A minibinder against 5-formyltetrahydrofolate cyclo-ligase

The starting design is a 65-residue minibinder that sets a helix and two strands against 5-formyltetrahydrofolate cyclo-ligase from Sphingobacterium. All structures here are computed, and every effect on binding is a prediction drawn from them, not a measurement.

Target sequence: MKSKKDLRQEFKTKRCQLSEEEEHMLNQKLQMQFRGIDLSLIRYLHVFLPITKYHEPNTYPMIEYLKEAFPQMMLVVSRSNFEDCSMQHYILDQHTVFEINRWGIPEPVAGLEVAPSEIDFILVPLLAFDSNGHRVGYGKGFYDRFFALCRPDVQRVGLSFFDPVENIADENEHDVRLTKAITPERIYHFD

Starting design: MKLSELRKKAQKYAEEKAKEGKKLRMYTVSAGKEEIVLLGPENDEEFERLLKEIKKVFAEEVKRR

Predicted complex (target, then binder):
Amino acid sequence: MKSKKDLRQEFKTKRCQLSEEEEHMLNQKLQMQFRGIDLSLIRYLHVFLPITKYHEPNTYPMIEYLKEAFPQMMLVVSRSNFEDCSMQHYILDQHTVFEINRWGIPEPVAGLEVAPSEIDFILVPLLAFDSNGHRVGYGKGFYDRFFALCRPDVQRVGLSFFDPVENIADENEHDVRLTKAITPERIYHFD
Amino acid sequence: MKLSELRKKAQKYAEEKAKEGKKLRMYTVSAGKEEIVLLGPENDEEFERLLKEIKKVFAEEVKRR
């Protein structure tokens, strides 16, 4: 059984070892699985913009699909405040202004703000997850803080190139679990 | 040049401009019922040139489907 610290290192390495061709194929399969999710009741969907140097799942094709298939849906992106690990949420549209932060991530700095309580569905970045829906993030607690401000029924959907691990050794029972996780091969559901 | 290579080129250009302190906007390029999305600087002649080339290649790809 491995700790969160061990899993962070392991899965960062696994991502970096993907060839460009492998990463492309995994992203295509993730996109196909994402299209299989019923989004008919989702009005506000939160999406992260991928950190290229961390080889995150590419969410741009998902954004493109959502704009085409669900033109009335409100897409939401966020800026991180590293002073208190909070997030500020904005509508993603042609009026949204972005900067690149110190980690190379595009973040909104101006636009229409969104309250966490309005969000119905969150695509969750992660390095690893387990069979119980616990996850390993980058270690700053941004998404746990974010989830605490959301409605209890918000969909929390992880994206992963890799299958779940059996268990995370040092998982806190108070950490918020995923409701689903999408991998290239299937969608996992957690109760 | 392929659409995928043009998109990578445009993304890399936008990242370089953002590192110089330029703000970015979301641009949508449409062909038929399909859209693609890019982030890029405002009022940038080179990025506008890249967008025009992307639109042309995207439209050609959509026609072939």

The binder's first strand runs along an edge of the target. Its Leu24 makes a backbone hydrogen bond with target Phe98 and rests against Phe98 and Ile100. On either side, binder Lys23 forms a salt bridge with target Glu99, Arg25 lies against target Val97, and Met26 meets the target's loop residues Leu92 and Asp93.

On the second strand, binder Ile36 and Val37 sit against the target helix carrying Glu64 and Lys67, while Leu39 contacts target Phe98 and Pro106. The binder's first helix adds polar links: Arg7 to target Glu64, Lys8 to target Glu20, and Gln11 to target Thr52. Each trial mutates the best design so far, called the parent, and is judged against it.

1. Does the Arg25Thr variant hold on to the target more tightly? Seemingly not; its predicted grip loosens greatly. In the parent, this first-strand arginine lies against target Val97, but with threonine the binder has no reliable modeled placement. Threonine usually suits a strand, so the trouble may be the loss of arginine's reach or charge. The parent stays.

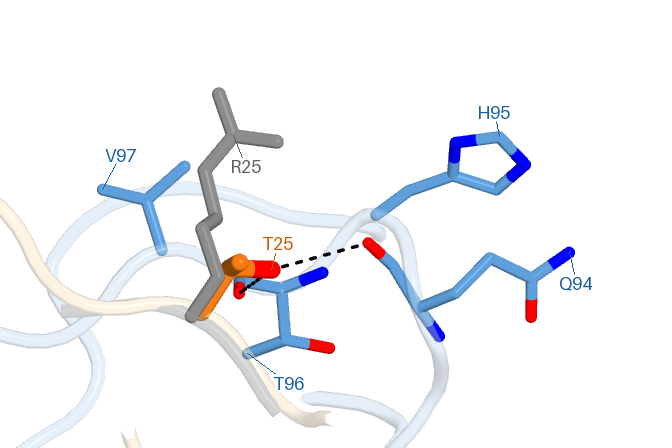
Arg25Thr near target Gln94, His95, Thr96 and Val97, with the old side chain in gray, the new one in orange and target residues in blue. Dashes in these pictures mark polar contacts in a single prediction; a bond that most other predictions lack is treated as absent in the text.

2. Is Arg7Glu/Arg25Ser a gain, a loss or neutral for binding? A large predicted loss, so neither mutation is kept. Binder Arg7 pairs with target Glu64 in the parent, and glutamate would set like charges together. Serine, meanwhile, offers little to cover target Val97. Either change could be responsible, and the modeled complex is too uncertain to show new contacts.

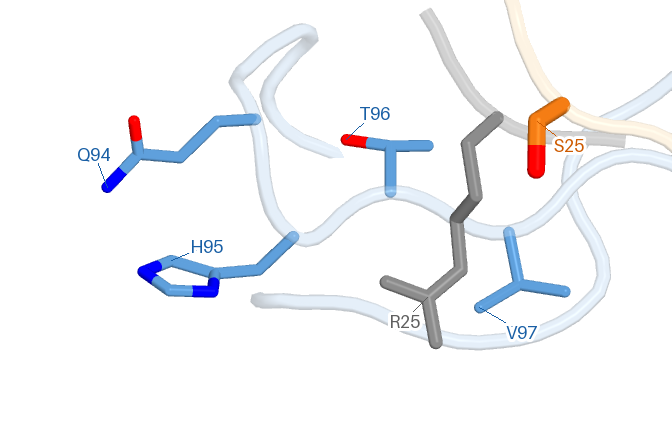
Arg25Ser beside target Gln94, His95, Thr96 and Val97.

3. Is Glu15Gln/Lys33Arg predicted to improve on the parent? No, it is a long step backward, and it is dropped. Glu15, on the binder's first helix, only grazes target Thr52, and Lys33, in a binder loop, only grazes target Glu68. Both substitutions look mild, yet the variant finds no convincing position on the target. Such faint contacts do not explain the result.

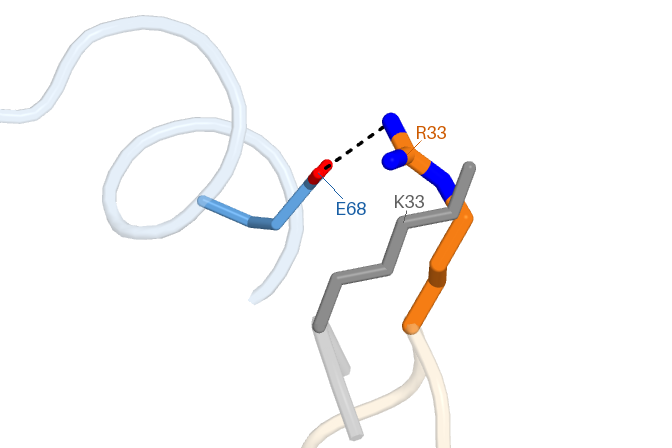
Lys33Arg and target Glu68.

4. Does Arg25Asp raise, lower or preserve binding? It lowers predicted binding sharply, and the parent stands. Aspartate replaces the long, positive side chain lying on target Val97 with a short, negative one, and how the partners would meet becomes unclear. Since uncharged threonine also fares badly, the negative charge is unlikely to be the whole cause.

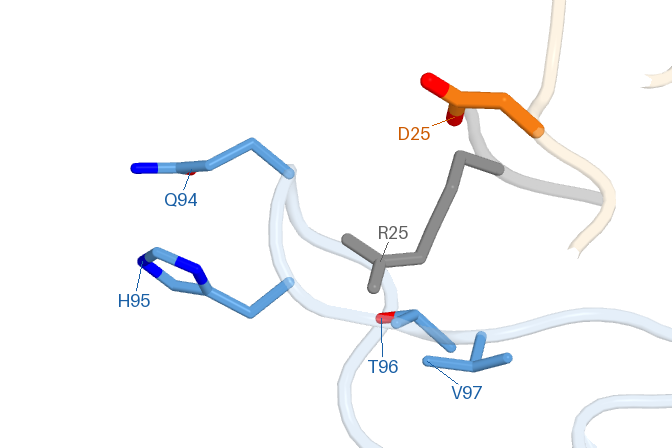
Arg25Asp with target Gln94, His95, Thr96 and Val97.

5. What does Met26Phe do to the interaction? Nothing notable; the predicted interaction holds. On the binder's first strand, methionine contacts target Leu92 and Asp93. The phenylalanine ring keeps Leu92 and trades Asp93 for Ile63, while binder Val37 picks up target Tyr60. There appears to be room for a ring among these nonpolar groups, but with no clear benefit the parent is retained.

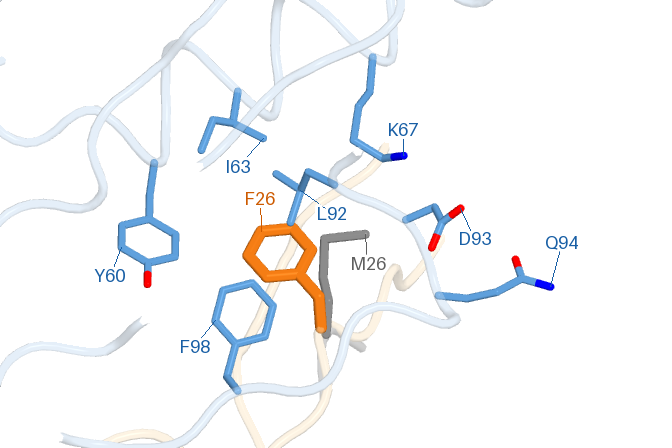
Met26Phe among target Tyr60, Ile63, Lys67, Leu92, Asp93, Gln94 and Phe98.

6. Does Arg7Phe/Arg25Lys compromise recognition of the target? Yes, severely in the prediction, and the pair is discarded. Phenylalanine cannot make binder Arg7's salt bridge to target Glu64. Lysine keeps a positive charge and much of the length beside target Val97, but lacks arginine's flat, hydrogen-bonding tip. No dependable complex emerges, and with both positions changed, the trial cannot say whether lysine alone would serve.

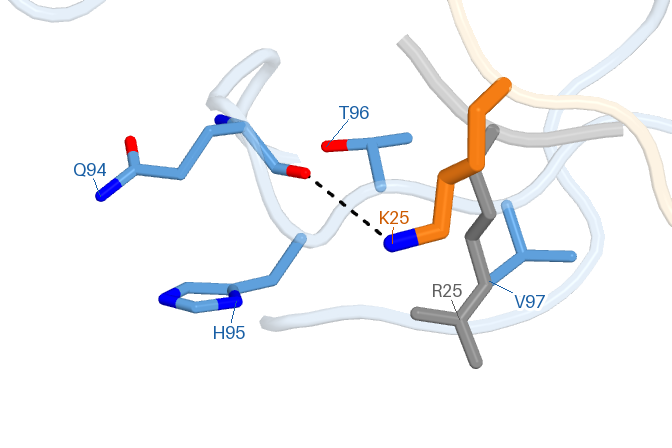
Arg25Lys next to target Gln94, His95, Thr96 and Val97.

7. Does the Met26Leu variant grip the target more firmly? Seemingly yes; predicted binding improves, and this becomes the parent. Leucine meets target Leu92 and Asp93, just as methionine does, so the contacts do not account for the gain. One possibility is that a compact, less flexible side chain settles here more readily than either methionine or a bulky ring.

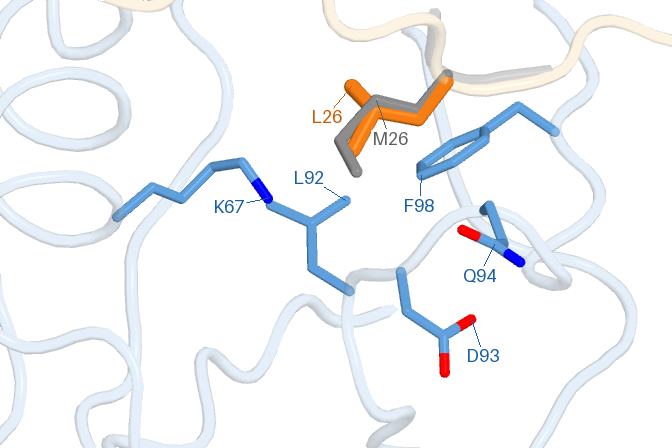
Met26Leu with target Lys67, Leu92, Asp93, Gln94 and Phe98.

8. Does Glu35Arg count as a gain, a loss or neutral? A predicted gain, and it is carried forward. The glutamate on the binder's second strand only brushes target Glu64 and Lys67. Arginine lies against target Glu64 and Glu68, and binder Val37 gains a contact with target Ile63. A positive side chain plausibly suits this acidic stretch of helix better than a negative one, although no salt bridge is modeled for it.

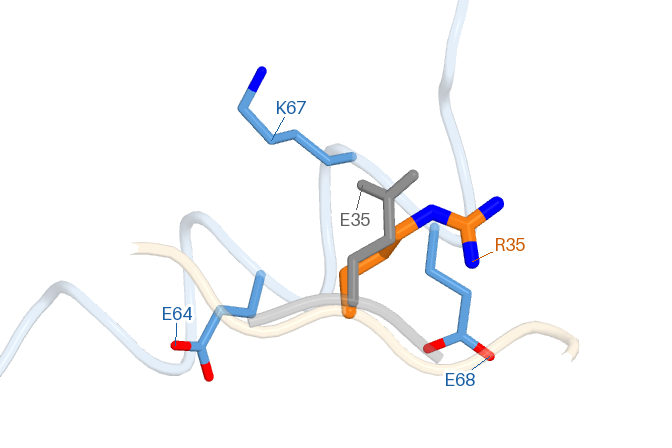
Glu35Arg facing target Glu64, Lys67 and Glu68.

9. Is Leu24Pro expected to be an improvement on the parent? No, it is a step backward, and leucine stays. Proline still touches target Phe98 and Ile100 and adds Glu99 and Pro106, but the backbone hydrogen bond to Phe98 disappears. Proline has no amide hydrogen to donate, which probably upsets the pairing of the strands. Neighboring binder Lys23 also loses target Val97 and its salt bridge with Glu99. Hydrogen bonds gained from binder Gln11 and Glu15 to target Thr52 do not compensate.

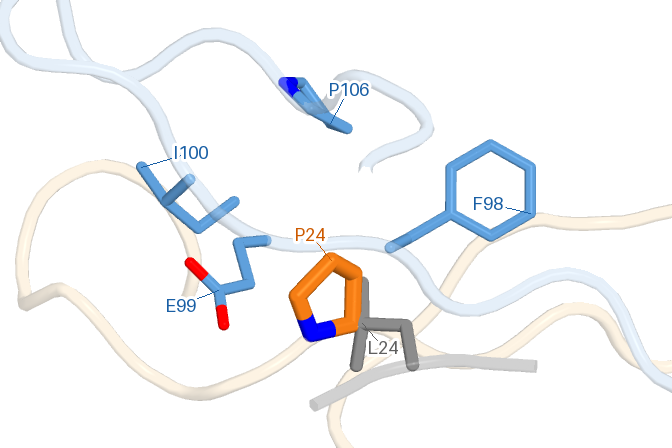
Leu24Pro against target Phe98, Glu99, Ile100 and Pro106.

10. Does Leu24Phe raise, lower or preserve binding? It raises predicted binding, giving a new parent. Like leucine, phenylalanine makes the backbone hydrogen bond to target Phe98 and rests on Phe98 and Ile100. Binder Arg25 gains a hydrogen bond to the backbone of target Gln94, while binder Ile36 eases away from target Glu64. The larger ring may cover the nonpolar patch more fully while leaving the strands paired.

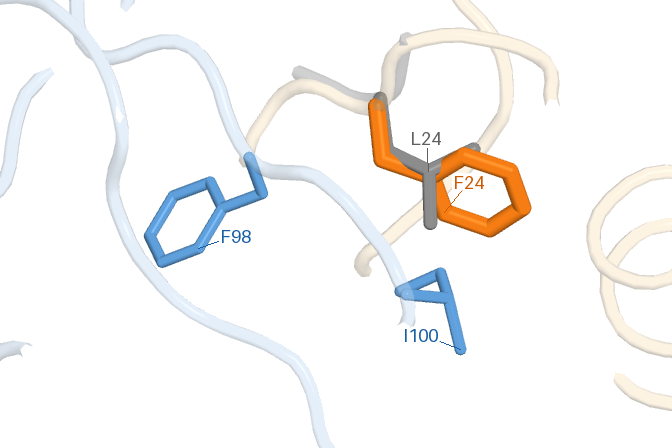
Leu24Phe beside target Phe98 and Ile100.

11. What does Phe24Arg/Ile36Glu do to the interaction? It is predicted to loosen it greatly, so the parent is unchanged. Arginine brings a charge to the nonpolar patch of target Phe98 and Ile100. On the binder's second strand, glutamate replaces an isoleucine that just reaches target Glu64, risking repulsion. Both are plausible liabilities, but the binder's placement is too doubtful to separate them.

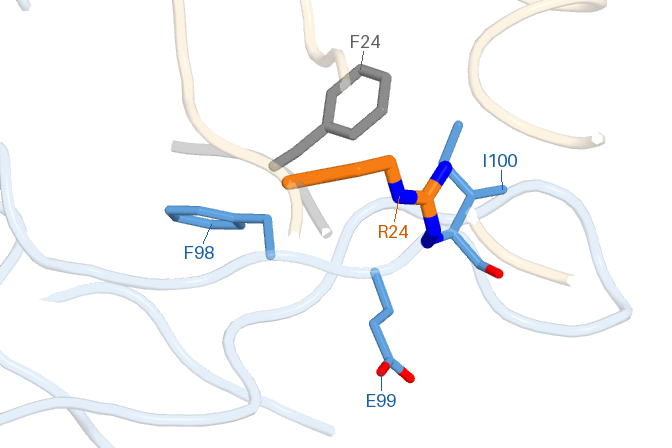
Phe24Arg near target Phe98, Glu99 and Ile100.

12. Does Leu39Phe compromise recognition? No, predicted recognition is essentially unaffected. This second-strand leucine contacts target Phe98 and Pro106. Phenylalanine keeps both and extends to target Leu49 and Tyr60, and binder Ile36 returns to target Glu64. The pocket seems to accept either hydrophobic side chain, but the added contacts bring no clear advantage, and leucine remains.

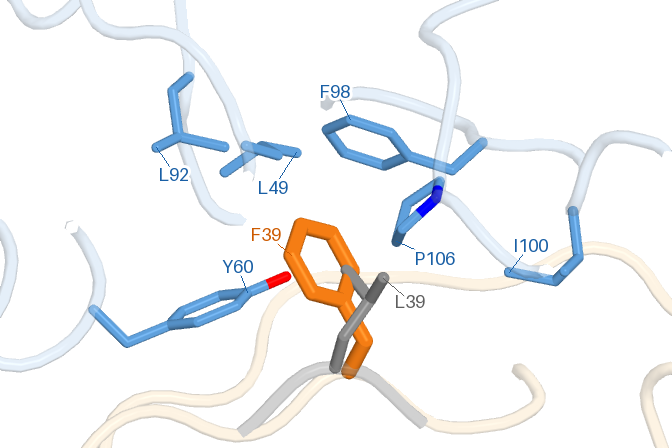
Leu39Phe among target Leu49, Tyr60, Leu92, Phe98, Ile100 and Pro106.

13. Does the Lys33Leu variant hold the target more tightly? Seemingly not; its predicted grip stays similar, and the mutation is not adopted. Whether lysine or leucine, this binder loop residue only skims target Glu68. Its positive charge therefore seems to contribute little at the rim of the interface.

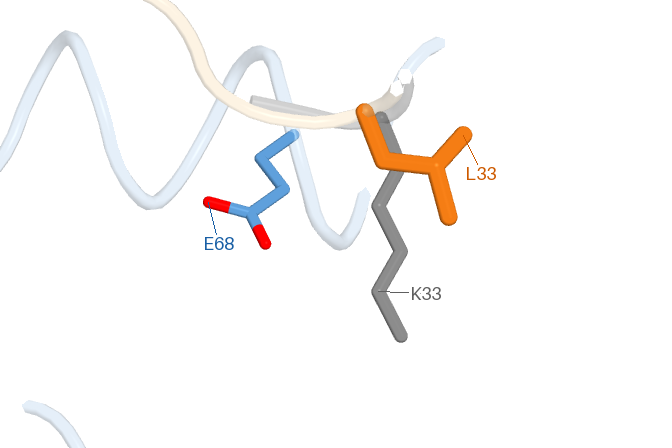
Lys33Leu and target Glu68.

14. Is Lys22Glu/Leu26Phe a gain, a loss or neutral? A predicted gain, and both mutations pass into the parent. Binder Lys22 has only a glancing contact with target Phe98. In the variant, binder Glu22 and Gly21 make backbone hydrogen bonds with target Ile100, and binder Glu20 reaches target Asn101 and Arg102. At position 26, where leucine by now contacts only target Leu92, phenylalanine adds Lys67 and Asp93. Binder Phe24 loses its side-chain contact with target Phe98. The longer strand pairing may explain the gain, but neither mutation is tested alone on this parent, so neither can take the credit.

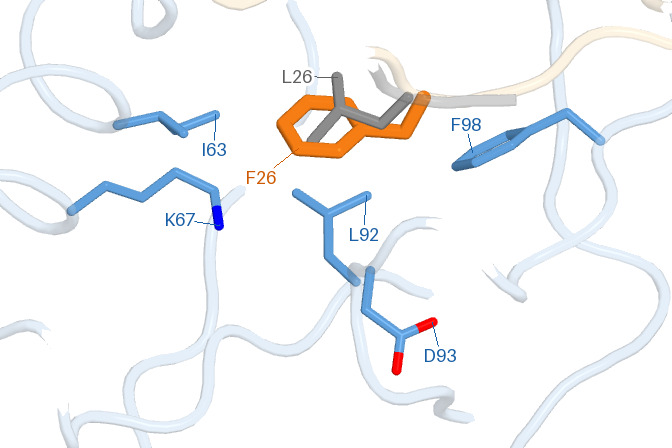
Leu26Phe with target Ile63, Lys67, Leu92, Asp93 and Phe98.

15. Is Arg7Tyr predicted to improve on the parent? No, it is a step backward, and arginine is kept. The salt bridge from the binder's first helix to target Glu64 gives way to faint contacts with target Tyr60 and Glu64. Binder Arg25 loses its hydrogen bond to target Gln94, and binder Phe26 shifts from target Asp93 to Ile63. The missing charge pair is a likely cause, since neutral tyrosine cannot supply it.

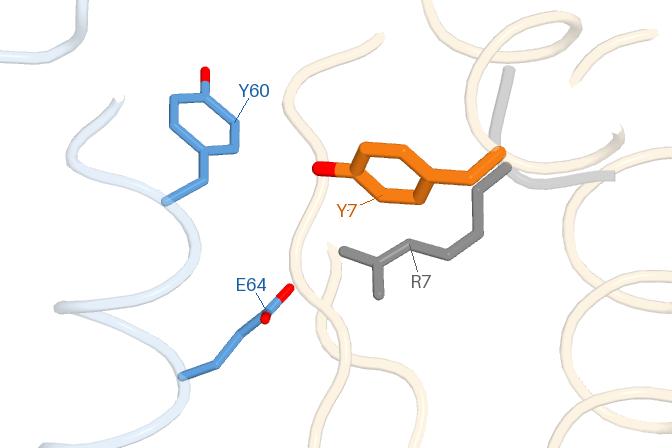
Arg7Tyr near target Tyr60 and Glu64.

The best design overall comes from trial 14 and differs from the start by Lys22Glu/Leu24Phe/Met26Phe/Glu35Arg. It is predicted to bind far better than the starting design, and its interface is modeled with confidence.

Final design: MKLSELRKKAQKYAEEKAKEGEKFRFYTVSAGKERIVLLGPENDEEFERLLKEIKKVFAEEVKRR

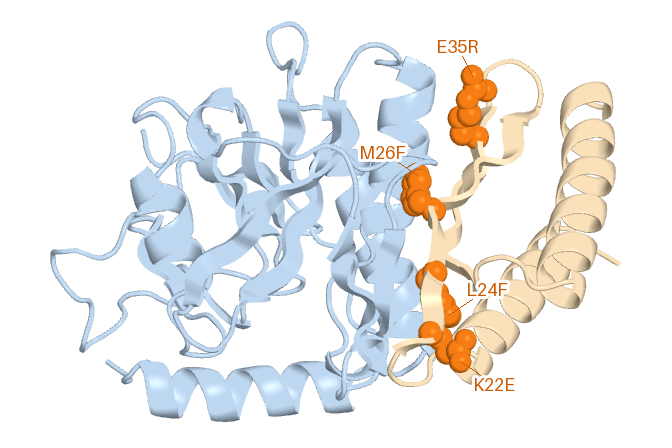
The whole final complex, with the target in pale blue, the binder in pale orange and the side chains that differ from the start as orange spheres.

Against this target, the predictions favor a binder strand that pairs with the backbone of target Phe98 and Ile100, here through binder positions 21, 22 and 24. Position 24 does best with a large nonpolar side chain, phenylalanine over leucine. Lys23 supplies a positive partner for target Glu99, and position 25 favors arginine, which covers target Val97 and reaches the backbone of Gln94. Positions 26 and 39 suit leucine or phenylalanine, facing target Leu92 and the Phe98 and Pro106 pocket respectively. Val37 lies along the target helix, whose acidic face favors arginine at binder positions 7 and 35.

The predictions argue against proline at position 24, short polar residues at 25, and giving up the salt bridge at 7. A charge at 24 or an acid at 36 is also suspect, though they are tested only together. Extra contacts alone are no assurance of stronger predicted binding, especially if they cost the backbone pairing.